User: The only aromatic residue at this site is a phenylalanine, set on a strand beside a helical patch and a proline-rich loop. The target is an antibiotic biosynthesis monooxygenase from Thermoleophilia, possibly just one domain of it, and the binder is a nanobody.

Target sequence: MAETVVVAVFNTKEGKEEALAEGLRNATEQTHKEEGCLLYALHRDVQEPTRFALIERWRSREDLDAHLQQPYITALGEIAGEILADPPQVHIMEPAPAGDAAKGALSGS

Starting nanobody: QVQLVETGGGLVQPGGSLRLSCTASGFTFSKGVNTWYRQAPGKQRELVAVILPGTGKTNYTDSVRGRFTISRDNTKNMVYLQMNSLKPEDTAVYYCNVFLGPSWGQGTQVTVSS

Modelled complex:
Amino acid sequence: MAETVVVAVFNTKEGKEEALAEGLRNATEQTHKEEGCLLYALHRDVQEPTRFALIERWRSREDLDAHLQQPYITALGEIAGEILADPPQVHIMEPAPAGDAAKGALSGS
Amino acid sequence: QVQLVETGGGLVQPGGSLRLSCTASGFTFSKGVNTWYRQAPGKQRELVAVILPGTGKTNYTDSVRGRFTISRDNTKNMVYLQMNSLKPEDTAVYYCNVFLGPSWGQGTQVTVSS
Repeated sequence: MAETVVVAVFNTKEGKEEALAEGLRNATEQTHKEEGCLLYALHRDVQEPTRFALIERWRSREDLDAHLQQPYITALGEIAGEILADPPQVHIMEPAPAGDAAKGALSGS
Repeated sequence: QVQLVETGGGLVQPGGSLRLSCTASGFTFSKGVNTWYRQAPGKQRELVAVILPGTGKTNYTDSVRGRFTISRDNTKNMVYLQMNSLKPEDTAVYYCNVFLGPSWGQGTQVTVSS
């Protein structure tokens, strides 16, 4: 099965940065336990403190779909209206290799 | 892939009601967090309501609480937004989705004007 890459961007309402950070930290810790999770890397924007990004690799699209139904993910969905300024921007992607293979790959083994 | 179609919008007077409907292909609504969002002119898309999988627990943004009701019909694979006591500030394009879903429908226009 081909690996699935996801880029997800979150923007919080002002003052809700630590609430999202806590929720995403918990989701990250739980997600790393999923057999199908190859990479789940949380990032904060250096210029915009309300912006967070996840860069993810999944063994398969089916594993990603199962991940979206997990209780720690649905818990984020329950509180999203209180903490997010807009919907998460989610992009499901495939690798488009170019250049040096090592430098062009997402690592996270 | 998930495809979403919103219907039921229209022009209505303040105090009026509308019922929005959401259909999906490629997704079973009962398995995810179902959402309604809206986008007013010049504003970002904001969350309006959620309904959770399993229990069907709901939550709403403060500006619509008590006036709007999200619901789901699992036998028809449909999600609804009942909008009562509409105000001019509810004017927006309304979109349904699932939480963390990458696809969006065209939305349905709701205009509240006298």

How do the two meet?

Advisor: Every structure and binding effect here comes from computational prediction, with nothing measured. Numbering is sequential along each chain, not by an antibody scheme. The binder's CDR3 reaches that phenylalanine, Phe10, and its nonpolar neighbours, CDR1 and CDR2 lie against the helices, and the framework covers target Pro87. Each candidate makes replacements in the template, the best binder so far.

User: What does L52S do? Leu52, in CDR2, rests against target Glu78.

Advisor: Predicted binding is essentially unchanged, so the template stays. Ser52 keeps the contact and hydrogen-bonds to Glu78, but binder Lys57 loses its salt bridge to that glutamate. One polar interaction may simply offset the other.

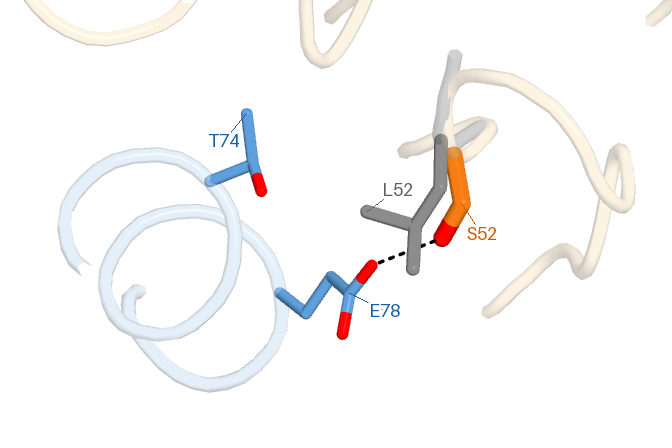
L52S near target Thr74 and Glu78, with the old side chain gray, the new one orange and target residues blue. The close-ups each come from a single predicted structure, whose polar contacts are dashed; only those that persist from model to model count as bonds in the text.

User: And G101E? Gly101, in CDR3, only grazes target Val90.

Advisor: It is predicted to improve binding and enters the template. Glu101 makes no consistent contact with the target, so contacts do not explain the gain. Replacing a flexible glycine might steady the loop.

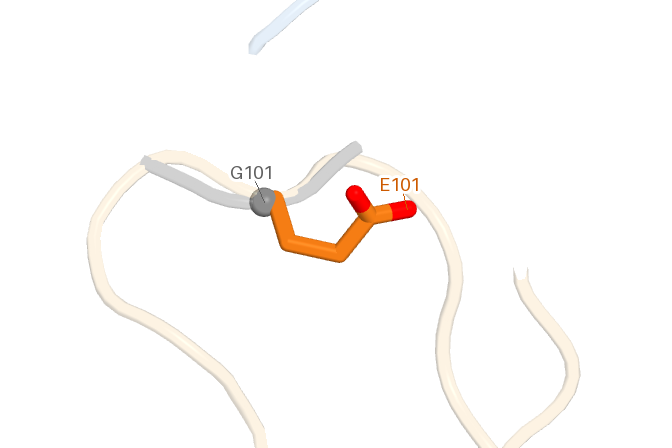
G101E, with no target residue close enough to draw.

User: What about N59R+F99I? Asn59, in CDR2, brushes target Glu78 and Glu82, while Phe99, in CDR3, lies against Ile73, Leu76, Gly77, Ala80 and Pro88.

Advisor: The result is a large predicted loss, and the pair is dropped. No reliable complex emerges, so the new contacts are unknown. Isoleucine may fill the ring's space poorly, but the arginine could also be responsible.

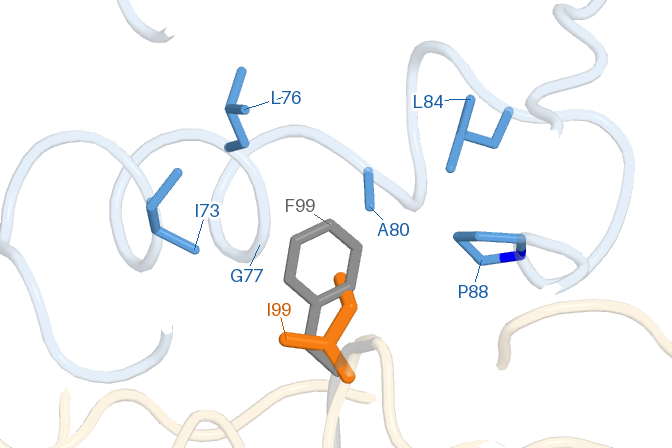
F99I with target Ile73, Leu76, Gly77, Ala80 and Pro88.

User: How does V50F+L52V+L100M+P102V fare? In CDR2, Val50 skims target Gly77 and Glu78, and Leu52 meets Glu78. In CDR3, Leu100 touches target Phe10, Leu68, Pro88 and Val90, and Pro102 touches Val90 and Ile92.

Advisor: This candidate is a much poorer predicted binder and is set aside. Phe50 leans on Glu78, and the other replacements keep their predecessors' partners. The contacts leave the loss unexplained, though a looser CDR3 without its proline is one possibility.

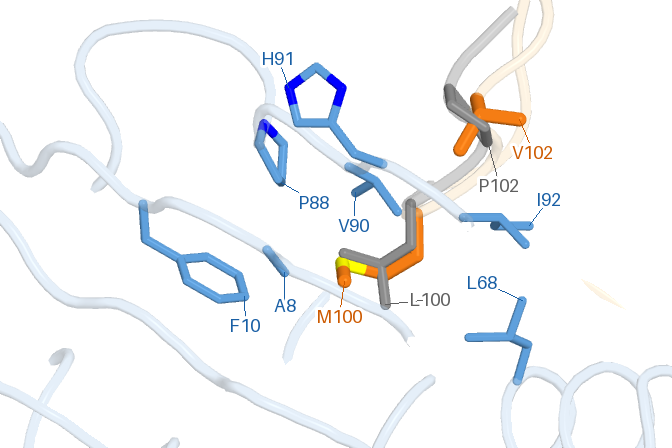
L100M and P102V with target Phe10, Leu68, Pro88, Val90 and Ile92.

User: What happens with F27M+N59L? Phe27, in CDR1, has no regular target contact, and Asn59 barely reaches target Glu78 and Glu82.

Advisor: Predicted binding holds about level, and the template is unchanged. Met27 stays off the target. Leu59 settles against Glu78 while binder Lys57 stops packing there, which looks like an even trade.

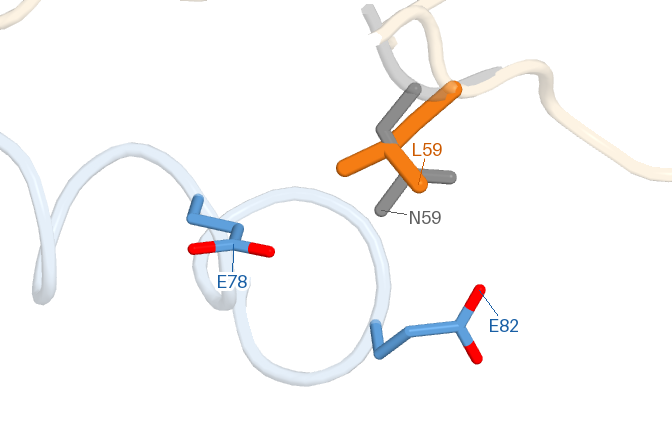
N59L with target Glu78 and Glu82.

User: And F27M+F29L+G32F+N59L? Phe27, Phe29 and Gly32, all in CDR1, make no lasting target contact, and Asn59 is still at the fringe of target Glu78 and Glu82.

Advisor: This one is predicted to bind more tightly and becomes the template. Phe32 lies against target Leu68 and Gln69, while Met27 and Leu29 stay clear. Leu59 again takes over packing on Glu78 from Lys57. In CDR3, Leu100 trades target Val90 for Ile73, and Glu101 forms a salt bridge with target Arg61 but also approaches the like-charged Asp65.

Since F27M+N59L alone makes little difference, the gain probably involves G32F, F29L or both. The new ring offers the most direct explanation, covering surface that glycine cannot reach.

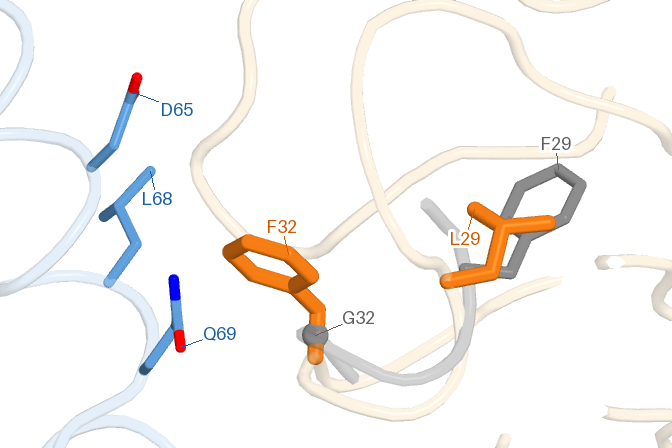
G32F and F29L with target Asp65, Leu68 and Gln69.

User: What comes of K31H+P53L+F99W+P102Y? Lys31, in CDR1, touches target Gln69, and Pro53, in CDR2, touches Thr74. Phe99 lies between the target's helix and Pro88, and Pro102 rests on Val90 and Ile92.

Advisor: They are predicted to impair binding severely and are not kept. No dependable binding position is found. Larger rings may crowd the interface, and removing both prolines may loosen the loops, but these effects cannot be separated.

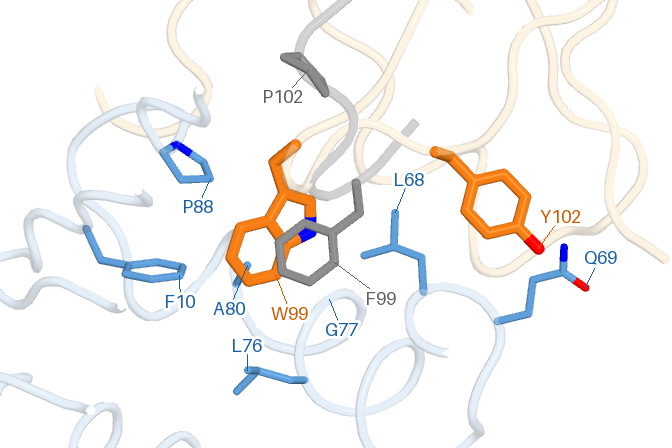
F99W and P102Y with target Phe10, Leu68, Gln69, Leu76 and Pro88.

User: What about G54K+E101V? Gly54, in CDR2, has no steady partner, and Glu101 pairs with target Arg61 while sitting near Asp65.

Advisor: The pair gives a predicted gain and joins the template. Lys54 makes no consistent contact, Val101 just brushes target Leu68, and binder Phe99 loses touch with Ala80. Relieving repulsion from Asp65 may outweigh the lost salt bridge, and a more positive binder may suit this acidic target. Neither replacement can be credited alone.

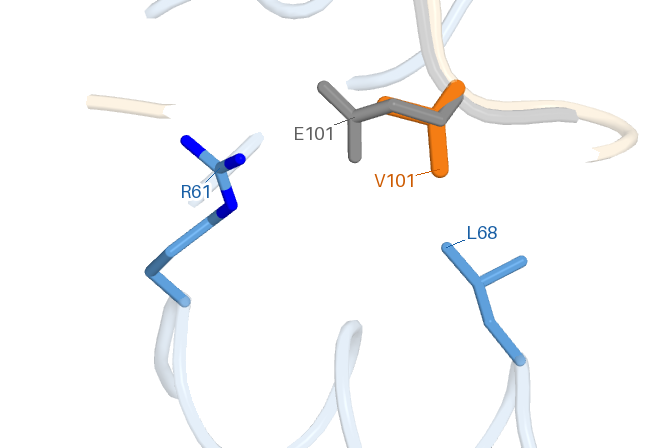
E101V with target Arg61 and Leu68.

User: And V33I+K57P? Val33, in CDR1, sits on target Thr74 and Gly77. Lys57, in CDR2, lies along Glu78 and forms a salt bridge with it in this template.

Advisor: The candidate is predicted to bind far more weakly, so the template stands. Ile33 keeps the same partners, but Pro57 has none. Binder Leu52 leaves Thr74, and Phe99 exchanges Ile73 for Ala80. Losing the salt bridge is probably not the whole story, since L52S loses it harmlessly. Proline may distort CDR2, or isoleucine may be too bulky against the helix.

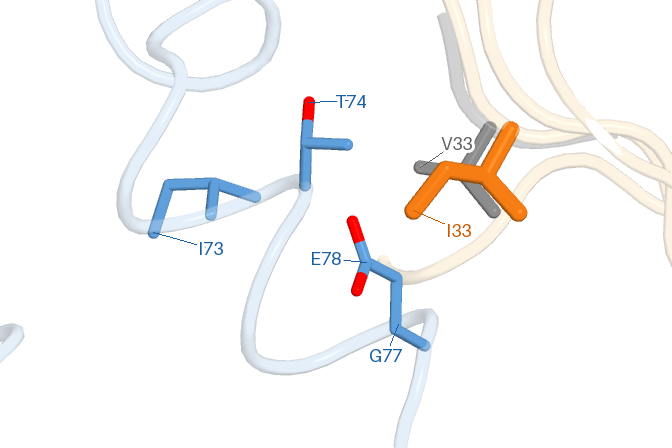
V33I with target Ile73, Thr74, Gly77 and Glu78.

User: What does F32T do by itself? Phe32 covers target Leu68 and Gln69.

Advisor: It brings a large predicted loss, and Phe32 stays. Thr32 makes no steady contact, binder Leu52 slips off Thr74, and Phe99 regains Ala80. This isolates position 32, where threonine, like glycine, seems too small to reach the helix.

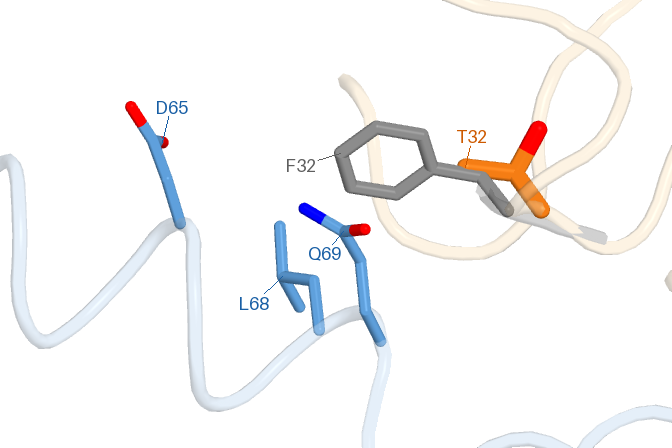
F32T with target Asp65, Leu68 and Gln69.

User: How about K31N+P53T? Lys31 rests on target Gln69, and Pro53 on Thr74.

Advisor: This is a far poorer predicted binder and goes no further. Asn31 still meets Gln69, but Thr53 hardly reaches Thr74, and binder Phe99 picks up Ala80. Proline's compact, rigid ring may hold CDR2 against the helix, although the lost lysine charge could matter too.

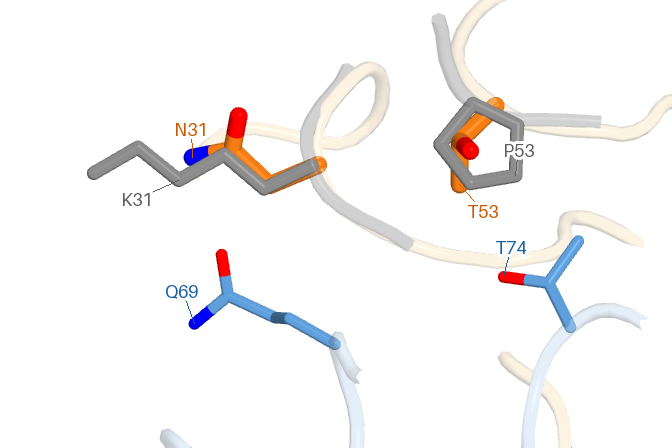
K31N and P53T with target Gln69 and Thr74.

User: And V50K+L52F? Val50 lightly touches target Gly77, and Leu52 spans Thr74 and Glu78.

Advisor: Together they are predicted to bind much worse, and neither is retained. Lys50 hydrogen-bonds to the backbone of target Gly81. Phe52 meets Glu78, Gly81 and Glu82 but not Thr74, and Phe99 again reaches Ala80. The larger side chains may shift the binder along the helix, at a cost the new contacts do not repay.

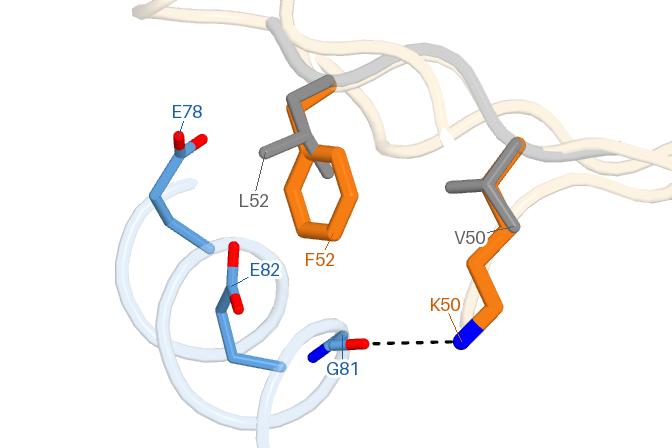
L52F and V50K with target Glu78, Gly81 and Glu82, the old binder laid onto the new pose.

User: What about L52K+L100I? Leu52 touches target Thr74 and Glu78, and Leu100 nestles against Phe10, Leu68 and Pro88.

Advisor: The predicted loss is large, so both leucines remain. The modelled complex is too uncertain to read contacts from. Isoleucine branches nearer the backbone and may fit this nonpolar patch badly, but Lys52 cannot be ruled out.

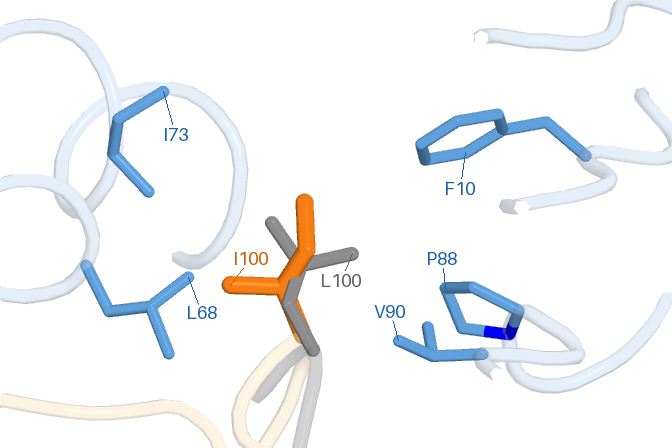
L100I with target Phe10, Leu68, Ile73, Pro88 and Val90.

User: How does L52I+F99I+L100E+V101T fare? Leu52 and Leu100 have those same partners, Phe99 touches target Ile73, Leu76, Gly77 and Pro88, and Val101 grazes Leu68.

Advisor: It is predicted to impair binding greatly and is discarded. No trustworthy arrangement appears. Burying glutamate among nonpolar residues is usually costly, and losing the Phe99 ring may add to that, though no single cause is established.

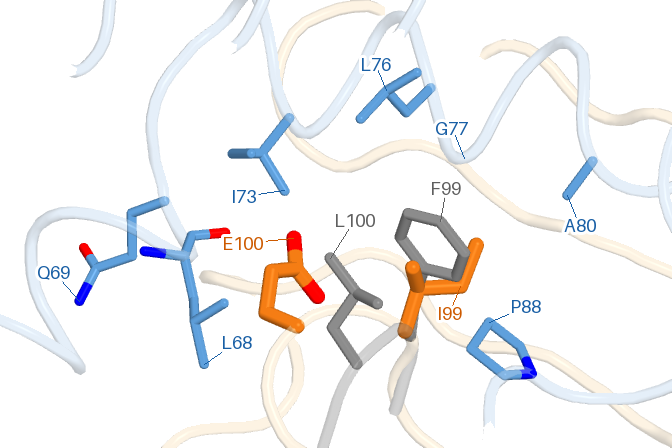
F99I and L100E with target Leu68, Ile73, Leu76 and Pro88, the variant laid onto the earlier design's pose.

User: And F32L+P53V+L59M+F99P? Phe32 meets target Leu68 and Gln69, Pro53 meets Thr74, Leu59 meets Glu78, and Phe99 bridges the helix and Pro88.

Advisor: This candidate is predicted to bind much more weakly and leaves the template as it is. Its placement on the target is unresolved. Removing both aromatic rings probably sacrifices packing, and proline at 99 could also bend CDR3.

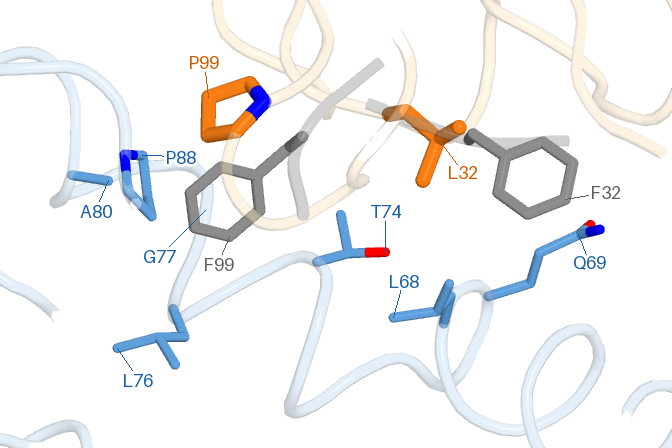
F99P and F32L with target Leu68, Gln69, Leu76, Gly77 and Pro88.

User: What does F99Y do? Phe99 sits against target Ile73, Leu76, Gly77 and Pro88.

Advisor: Adding just a hydroxyl causes a large predicted loss, so Phe99 is kept. Tyr99 retains Leu76, Gly77 and Pro88 and gains Ala80, but loses Ile73, while binder Leu52 leaves Thr74. The pocket seems to need a closely fitting, nonpolar ring, consistent with the predicted losses in candidates carrying isoleucine, tryptophan or proline here.

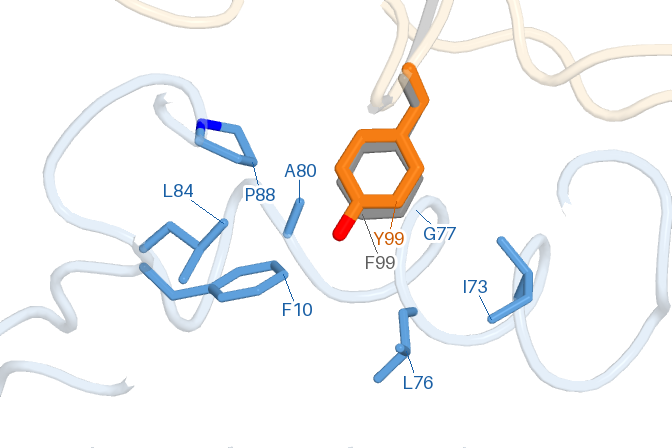
F99Y with target Ile73, Leu76, Gly77, Ala80 and Pro88.

User: Which design comes out best overall?

Advisor: The template carrying F27M+F29L+G32F+G54K+N59L+G101V is a far better predicted binder than the start, and its interface is modelled with confidence.

Final nanobody: QVQLVETGGGLVQPGGSLRLSCTASGMTLSKFVNTWYRQAPGKQRELVAVILPKTGKTLYTDSVRGRFTISRDNTKNMVYLQMNSLKPEDTAVYYCNVFLVPSWGQGTQVTVSS

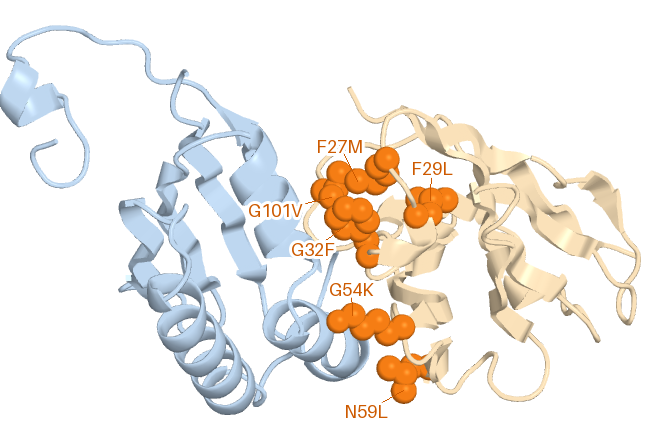
The whole final complex, target pale blue and binder pale orange, with side chains that differ from the start as orange spheres.

User: What does this target want from a binder?

Advisor: The predictions most clearly favor phenylalanine at binder position 99, between the target's helix and Pro88, and at 32, over Leu68 and Gln69. Around these, they favor keeping nonpolar Leu100 against Phe10, Pro102 on Val90 and Ile92, and compact Val33 and Pro53 at Thr74, though these are only changed in combinations.

Binder Lys31 stays beside target Gln69, and Tyr37, Arg45 and Trp104 cover target Pro87, although the framework's role is untested. Target Glu78 is more accommodating, accepting leucine or serine at 52, with Lys57 and Leu59 alongside in the final design.

The predictions argue against a hydroxyl on the ring at 99 or a small side chain at 32. More tentatively, they disfavor charge in the nonpolar patch, an acid near target Asp65, extra bulk at 50 and 52, and removing the loop prolines.